# A nanobody against an ATP-binding protein from Bacillota

The target is an ATP-binding protein from Bacillota: METVSLVIPSDPKYVTTLRLVTASIARKMGFDIEAVDDLRVCVSEAVNYLFPFNDQIQVKFSEEEDRIVITIIAKAPFDDSKEGRLHRMIMESLLDGVEDREDGLVLSKGL

The starting nanobody, numbered sequentially along its chain, is: QVQLQESGGGLVQAGGSLRLSCAASGNLDSLYLLGWYRQAPGKEREFVAAIFRGRITLYADSVKGRFTISRDNAKNTVYLQMNSLKPEDTAVYYCASFLDKYWGQGTQVTVSS

Folding the sequences together gives this model.
């Protein structure tokens, strides 16, 4: 099982880099353009929400059979606030899985 | 940089209808997820509706069935059709780019009883 890992400072200017890495990996896995756009959006949404709580964020990309799995390692205070629920609703509309963990968030989407 | 310009606000009687427009420009990411917030005096800004490149729509519970969001991709213009308006809908309505966390100047909607 191979993973690609990226660590970025919590600074909006690096979100574009994260989007490019996400798009590159998703394209190589065989996702179509619409799915690649959905993945870029969700990774951006998750990371932008987490920036205020973290000095840096680690993002791991892996493949499980025919699924991309994106593991975000960060302090992740997803709660029942209106803002938190909107972020969650957006991601759940676009992905197959959105899983909260003690140390972050796991996003997944099948081919 | 994203640019958002709202229009179509005004005064309308309860039970009436109004259509808001938002002319949007920017890169593909900025225009991917557009929609509307609103803010009534003395209240926090609240989500109203969003549209994902014209294929998936989301609504706040308070407006479901009364409001419809739509998008003209050729013009990059987002519309909010507001029917069966209530005094509680009185607010400044802001067009928003959710990924940029950016919103426009707003347009006033006032619903009189």
């Amino acid at each position: 099982m191979e993973t690609v890992s990226l660590v970025i400072p919590s600074d909006p200017k690096y979100v574009t880099t994260l989007r490019l890495v996400t798009a590159s990996i998703a394209r190589k896995m065989g996702f179509d353009i619409e799915a690649v756009d959905d993945l870029r959006v969700c990774v951006s949404e998750a990371v932008n929400y987490l920036f205020p709580f973290n000095d840096q964020i680690q993002v791991k990309f892996s493949e499980e059979e025919d699924r991309i799995v994106i593991t975000i390692i960060a302090k992740a205070p997803f709660d029942d606030s209106k803002e938190g629920r909107l972020h969650r609703m957006i991601m759940e509309s676009l992905l197959d899985g959105v899983e909260d963990r003690e140390d972050g968030l796991v996003l997944s989407k099948g081919l | 940089q994203v640019q958002l310009q709202e229009s179509g606000g005004g005064l309308v009687q309860a039970g009436g209808s109004l259509r808001l427009s938002c002319a949007a420009s920017g890169n593909l990411d900025s225009l991917y997820l557009l929609g509307w917030y609103r803010q009534a005096p003395g209240k926090e800004r609240e989500f109203v509706a969003a549209i994902f490149r014209g294929r998936i729509t989301l609504y706040a519970d308070s407006v479901k069935g009364r409001f419809t969001i739509s998008r003209d991709n050729a013009k990059n213009t987002v519309y909010l059709q507001m029917n069966s308006l209530k005094p509680e809908d009185t607010a400044v309505y802001y067009c928003a780019s959710f990924l940029d966390k950016y919103w426009g100047q707003g347009t006033q909607v006032t619903v009189s009883s």

All structures and shifts in binding described here are computed predictions rather than measurements.

## The CDR1 and CDR2 loops

The first variant, L33F/F52Y, is predicted to be neutral. The starting nanobody has no reliable placement on the target, so there are no old contacts to compare. In the variant, CDR1 residue Phe33 rests on target Ile90, while CDR2 residue Tyr52 hydrogen-bonds to target Asp38 and lies against Val41 and Leu94. These plausible pairings bring no net gain, and the starting design remains the parent sequence, the best so far, on which each variant is built.

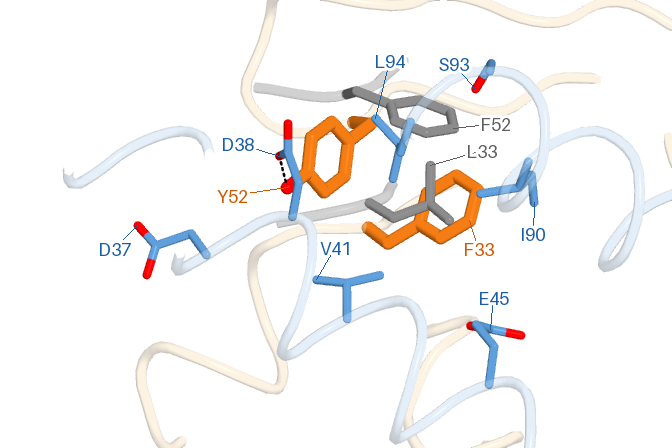
F52Y and L33F near target Asp38, Val41, Ile90 and Leu94, with old side chains gray, new ones orange and target residues blue. The close-ups each come from a single predicted structure, whose polar contacts are dashed; only those that persist from model to model count as bonds in the text.

With Y32W/F52Y/R55H, computed binding stays about level. The changes enlarge a CDR1 ring, add a hydroxyl in CDR2 and replace an arginine there with a mostly uncharged histidine. Neither this variant nor the parent sequence docks convincingly, and the changes are dropped.

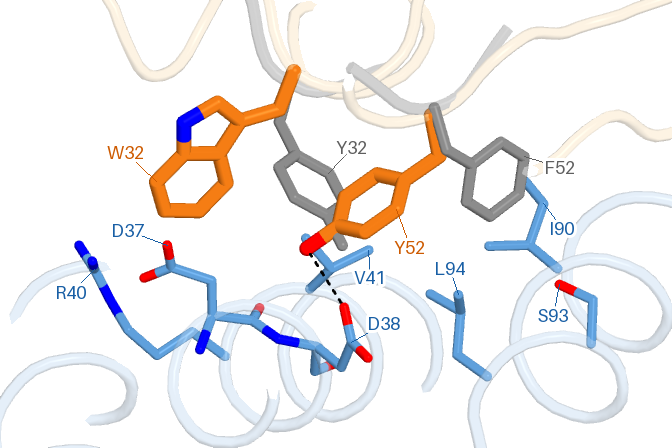
F52Y and Y32W beside target Asp37, Asp38, Val41 and Leu94.

D29N/L58V is predicted to be deleterious. It removes a negative charge from CDR1 and shortens a hydrophobic side chain in CDR2. Without a dependable model of either complex, contacts cannot explain the loss.

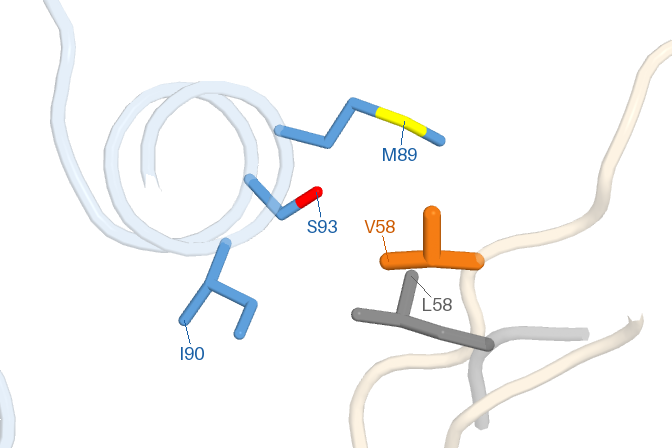
L58V with target Met89, Ile90 and Ser93.

Computed binding goes up with D29E/R55G/K101G, which becomes the parent sequence. The nanobody now takes a defined position, with Glu29 of CDR1 forming salt bridges to target Arg19 and Arg40, a basic patch well suited to a carboxylate. Neither Gly55 in CDR2 nor Gly101 in CDR3 keeps in touch with the target. The salt bridges may contribute, but the credit cannot be divided among changes made together.

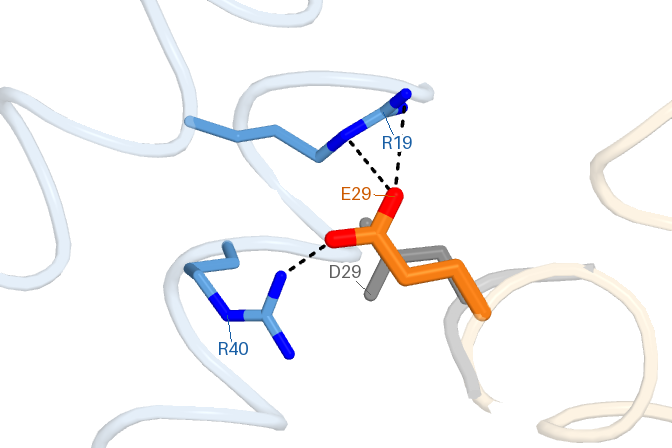
D29E with target Arg19 and Arg40.

G54S is predicted to be beneficial and is carried forward. This CDR2 position only grazes target Glu34, whether as glycine or as serine, so the contacts do not account for the gain. One possibility is that serine, with its less flexible backbone, steadies the loop.

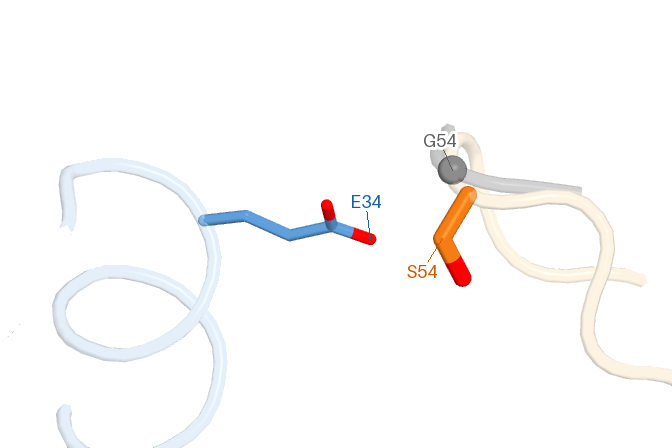
G54S next to target Glu34.

## Binder position 32 and the helix around target Asp38

Y32T/F52Y/L99Y sends computed binding sharply down. In the parent sequence, binder Tyr32 lies on target Asp37 and Val41 and hydrogen-bonds to Asp38. Binder Phe52 covers the hydrophobic target residues Ile90 and Leu94, and Leu99 of CDR3 meets target Val41 and Glu45. With all three altered, the nanobody has no clear placement, and no single change can be blamed.

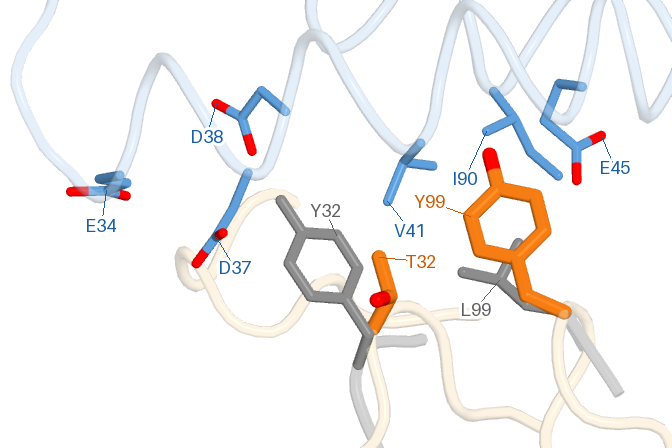
L99Y and Y32T, laid onto the parent sequence's pose, with target Asp37, Asp38, Val41 and Glu45.

Y32T alone is also predicted to be strongly deleterious, and the complex again becomes ill defined. Threonine retains a hydroxyl but lacks the reach and broad face of tyrosine. In this parent sequence, the ring's packing and its hydrogen bond to target Asp38 appear to supply support that the rest of the interface cannot replace.

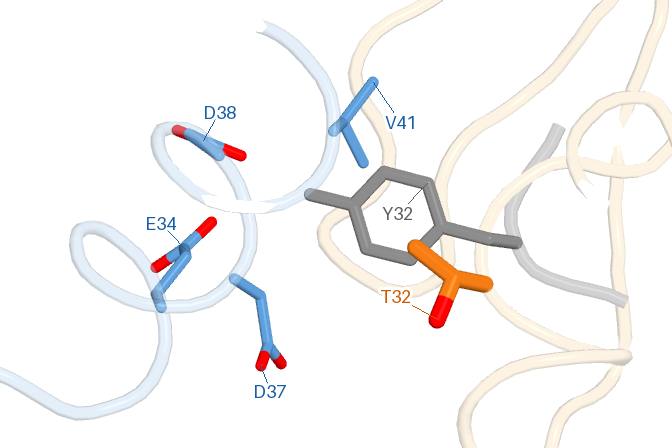
Y32T with target Glu34, Asp37, Asp38 and Val41.

Computed binding falls steeply for E29K/Y32F/F52W, which cannot be placed reliably. Binder Lys29 would bring a positive charge to target Arg19 and Arg40, Phe32 lacks the hydroxyl that bonded to target Asp38, and Trp52 needs more room against target Ile90 and Leu94. Any of these could contribute.

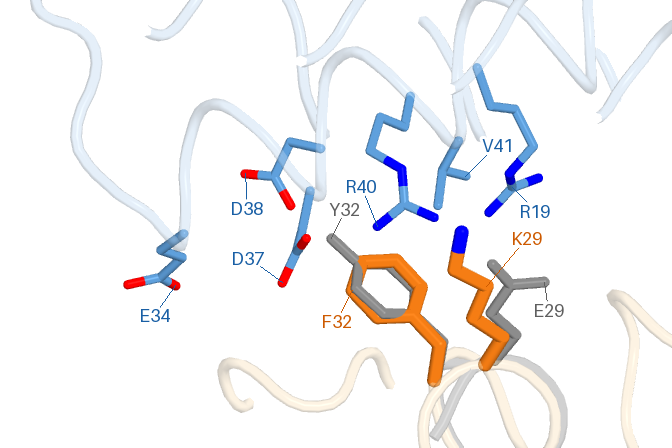
Y32F and E29K, overlaid on the parent sequence's pose, with target Arg19, Asp38, Arg40 and Val41.

E29D/F98I raises computed binding and becomes the parent sequence. Where binder Glu29 formed salt bridges, the shorter Asp29 only brushes target Arg19. In CDR3, Phe98 sat against target Leu86, whereas Ile98 makes glancing contact with Leu86 and Ile90. Binder Arg53 also loses its salt bridge to target Asp37. Since these contacts thin out, they leave the improvement unexplained.

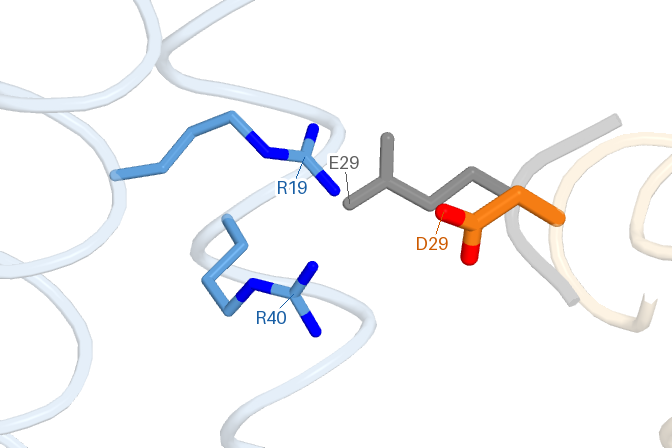
E29D with target Arg19 and Arg40.

Y32S/S54Y is predicted to be highly deleterious. Binder Tyr32 bonded to target Asp38 and leaned on Val41, but Ser32 hardly reaches Asp37 or Val41. Binder Tyr54 spreads over target Ile33, Glu34 and Asp37, and binder Arg53 recovers its salt bridge to Asp37. Either these additions fail to offset the loss at position 32, or the bulk at position 54 carries its own cost.

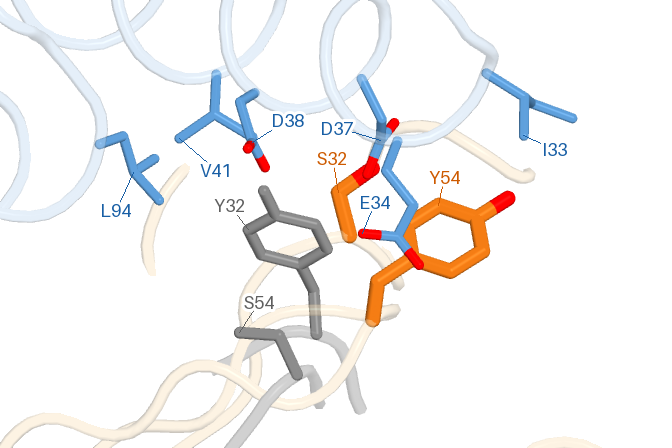
Y32S and S54Y with target Ile33, Glu34, Asp37, Asp38 and Val41.

When Y32T is made in the current parent sequence, computed binding again goes far down. Binder Thr32 lacks the hydrogen bond to target Asp38 and merely skims Val41, while binder Phe52 comes away from target Ile90. Shrinking this CDR1 side chain thus seems to loosen the neighboring loop too.

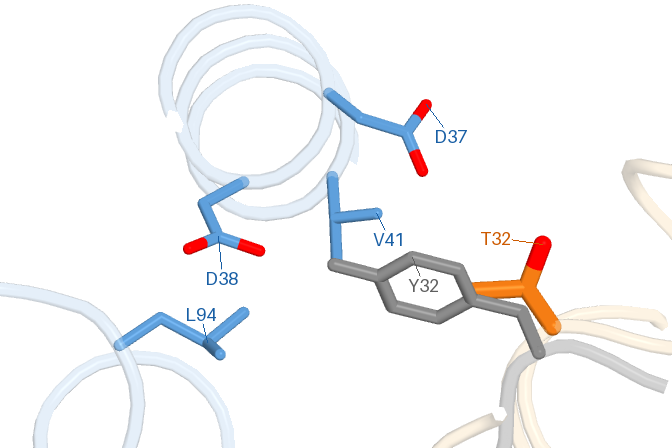
Y32T with target Asp37, Asp38, Val41 and Leu94.

For Y32S/L58M, the predicted effect is strongly deleterious, and no trustworthy complex emerges. Serine removes the tyrosine that engaged target Asp38 and Val41. Flexible methionine replaces the branched Leu58 of CDR2, which nestled against target Met89 and Ile90. The earlier losses cast suspicion on position 32, but methionine's share is unknown.

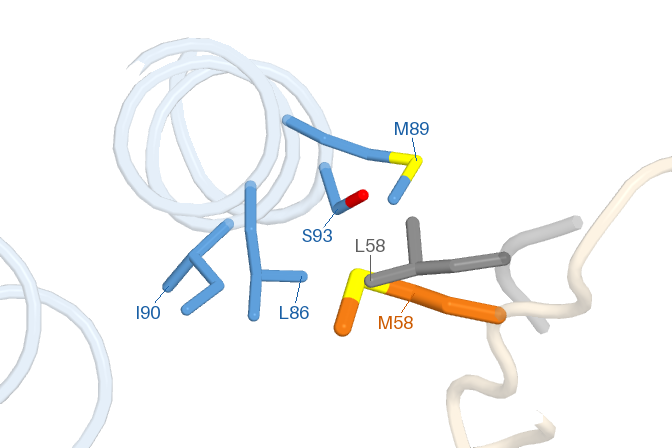
L58M with target Leu86, Met89, Ile90 and Ser93.

Y32T/G55R is predicted to be beneficial, and both changes enter the parent sequence. Binder Gly55 had no lasting contact, whereas Arg55 forms a salt bridge with target Glu34. Binder Thr32 now fits against target Asp38 and Val41, though without tyrosine's hydrogen bond. Elsewhere, binder Asp29 settles onto target Arg19 and Val41, framework Glu44 pairs with target Lys82, and binder Leu99 leaves Val41.

Y32T alone greatly lowers computed binding in the same background, so G55R makes the difference. A reasonable inference is that anchoring CDR2 to the acidic end of the helix seats the nanobody in a way that suits threonine. Whether threonine outperforms tyrosine once Arg55 is present is not tested.

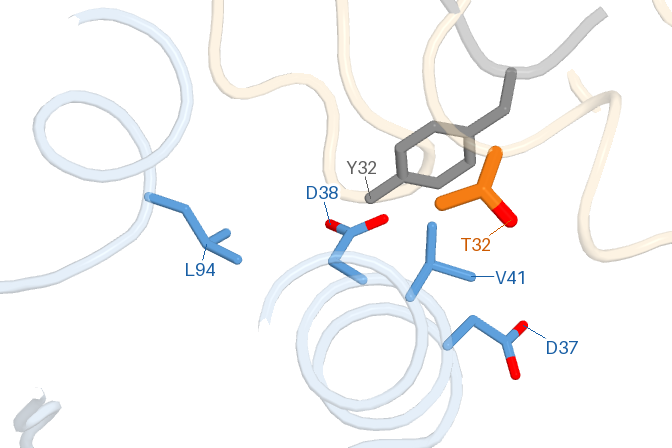
Y32T among target Asp37, Asp38, Val41 and Leu94.

## The acidic patch and the adjoining hydrophobic helix

Computed binding drops steeply with S54R, and the docking becomes uncertain. In the new parent sequence, binder Ser54 lies against target Glu34 and hydrogen-bonds to Asp38 through both backbone and side chain. Arginine would complement the charge here, but it probably cannot reproduce the close geometry of a small hydroxyl.

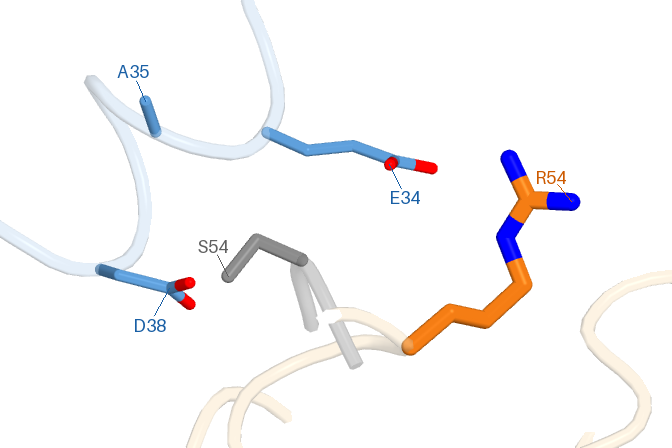
S54R, laid onto the parent sequence's pose, with target Glu34, Ala35 and Asp38.

L28D is predicted to be severely deleterious, leaving no well-defined complex. Leu28 of CDR1 has only marginal contact with target Asp37 and Arg40, too little to explain the loss. Aspartate may be repelled by Asp37, or the leucine may help shape its own loop.

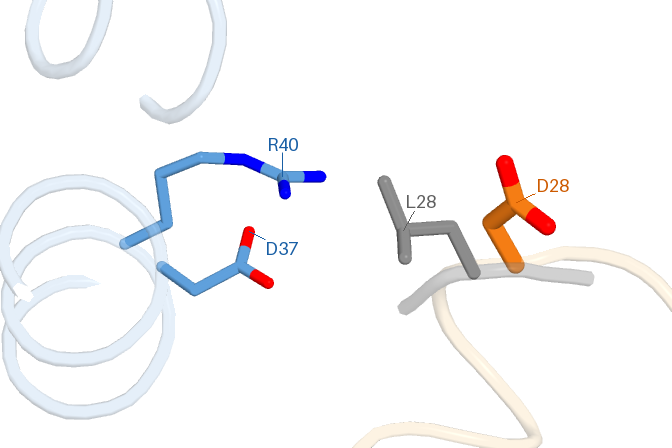
L28D with target Asp37 and Arg40.

T32H/L33Q takes computed binding far down. Binder His32 hydrogen-bonds to target Asp37 and rests against it, giving up threonine's fit on Asp38 and Val41. The polar Gln33 loses the hydrophobic contact that binder Leu33 made with target Ile90. Binder Asp29 also parts from target Arg19 and Val41, losing its salt bridge to the arginine, which suggests that much of CDR1 shifts.

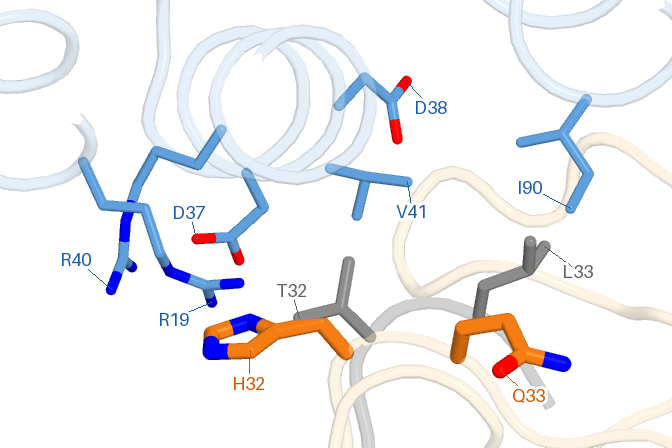
T32H and L33Q with target Arg19, Asp37, Asp38, Val41 and Ile90.

A large fall in computed binding follows Y59F/L99P, for which no position on the target is convincing. Tyr59 of CDR2 scarcely meets target Met89, while Leu99 of CDR3 presses against target Glu45 and Ile90. Proline would shorten that side chain and constrain the backbone, making it the likelier cause, although the changes are not tested separately.

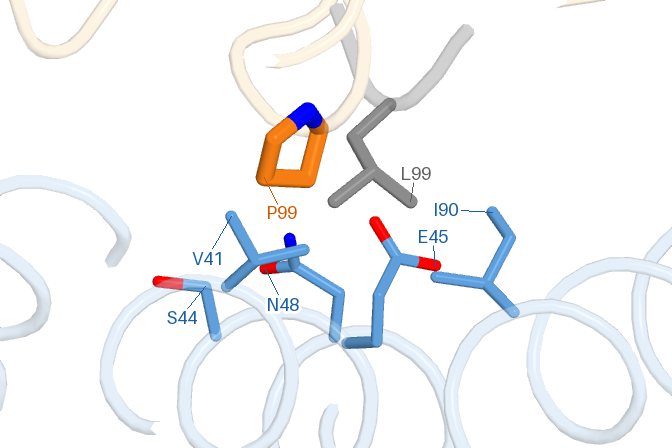
L99P with target Val41, Glu45 and Ile90.

R53N is predicted to be strongly deleterious, and its placement is unresolved. Binder Arg53 runs along target Glu34 and Asp37, forms a salt bridge with Asp37 and makes a backbone hydrogen bond to Asp38. Asparagine could in principle keep the backbone bond, so the missing charge and length probably matter most.

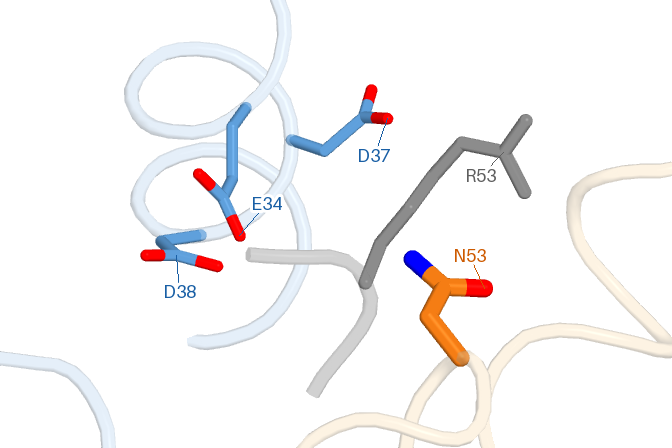
R53N with target Glu34, Asp37 and Asp38.

## The whole interface

The best design overall is the variant produced by Y32T/G55R: QVQLQESGGGLVQAGGSLRLSCAASGNLDSLTLLGWYRQAPGKEREFVAAIFRSRITLYADSVKGRFTISRDNAKNTVYLQMNSLKPEDTAVYYCASILDGYWGQGTQVTVSS

Its computed binding is far above that of the starting nanobody, and its interface is modelled with confidence. The net changes are Y32T/G54S/F98I/K101G, since binder Asp29 and Arg55 are replaced and later restored.

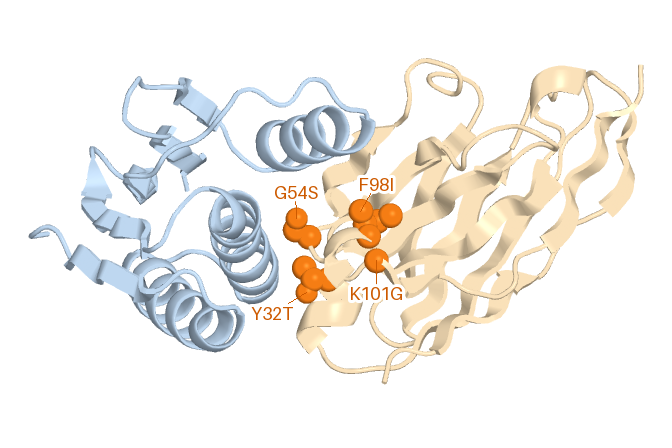
The whole final complex, with the target pale blue, the binder pale orange and side chains that differ from the start as orange spheres.

At the target's acidic Glu34, Asp37 and Asp38, the predictions favor binder arginines at 53 and 55 flanking a small hydrogen-bonding serine at 54, with framework Asn73 also bonding to Glu34. They favor a carboxylate at binder position 29, facing target Arg19 and Arg40. Binder position 32 needs to fit against target Asp38 and Val41, which tyrosine does with Gly55, and threonine does when Arg55 accompanies it.

The target's Leu86, Met89, Ile90 and Leu94 call for hydrophobic partners, supplied in the model by loop residues Leu33, Phe52, Ile56, Leu58 and Leu99 and framework residues Tyr37 and Phe47. Framework Glu44 adds a salt bridge to target Lys82.

The predictions disfavor aspartate at binder position 28, asparagine at 53, arginine at 54 and a small residue at 32 without Arg55. Less certainly, because they appear only in combinations, they also disfavor lysine at 29, histidine at 32, glutamine at 33 and proline at 99.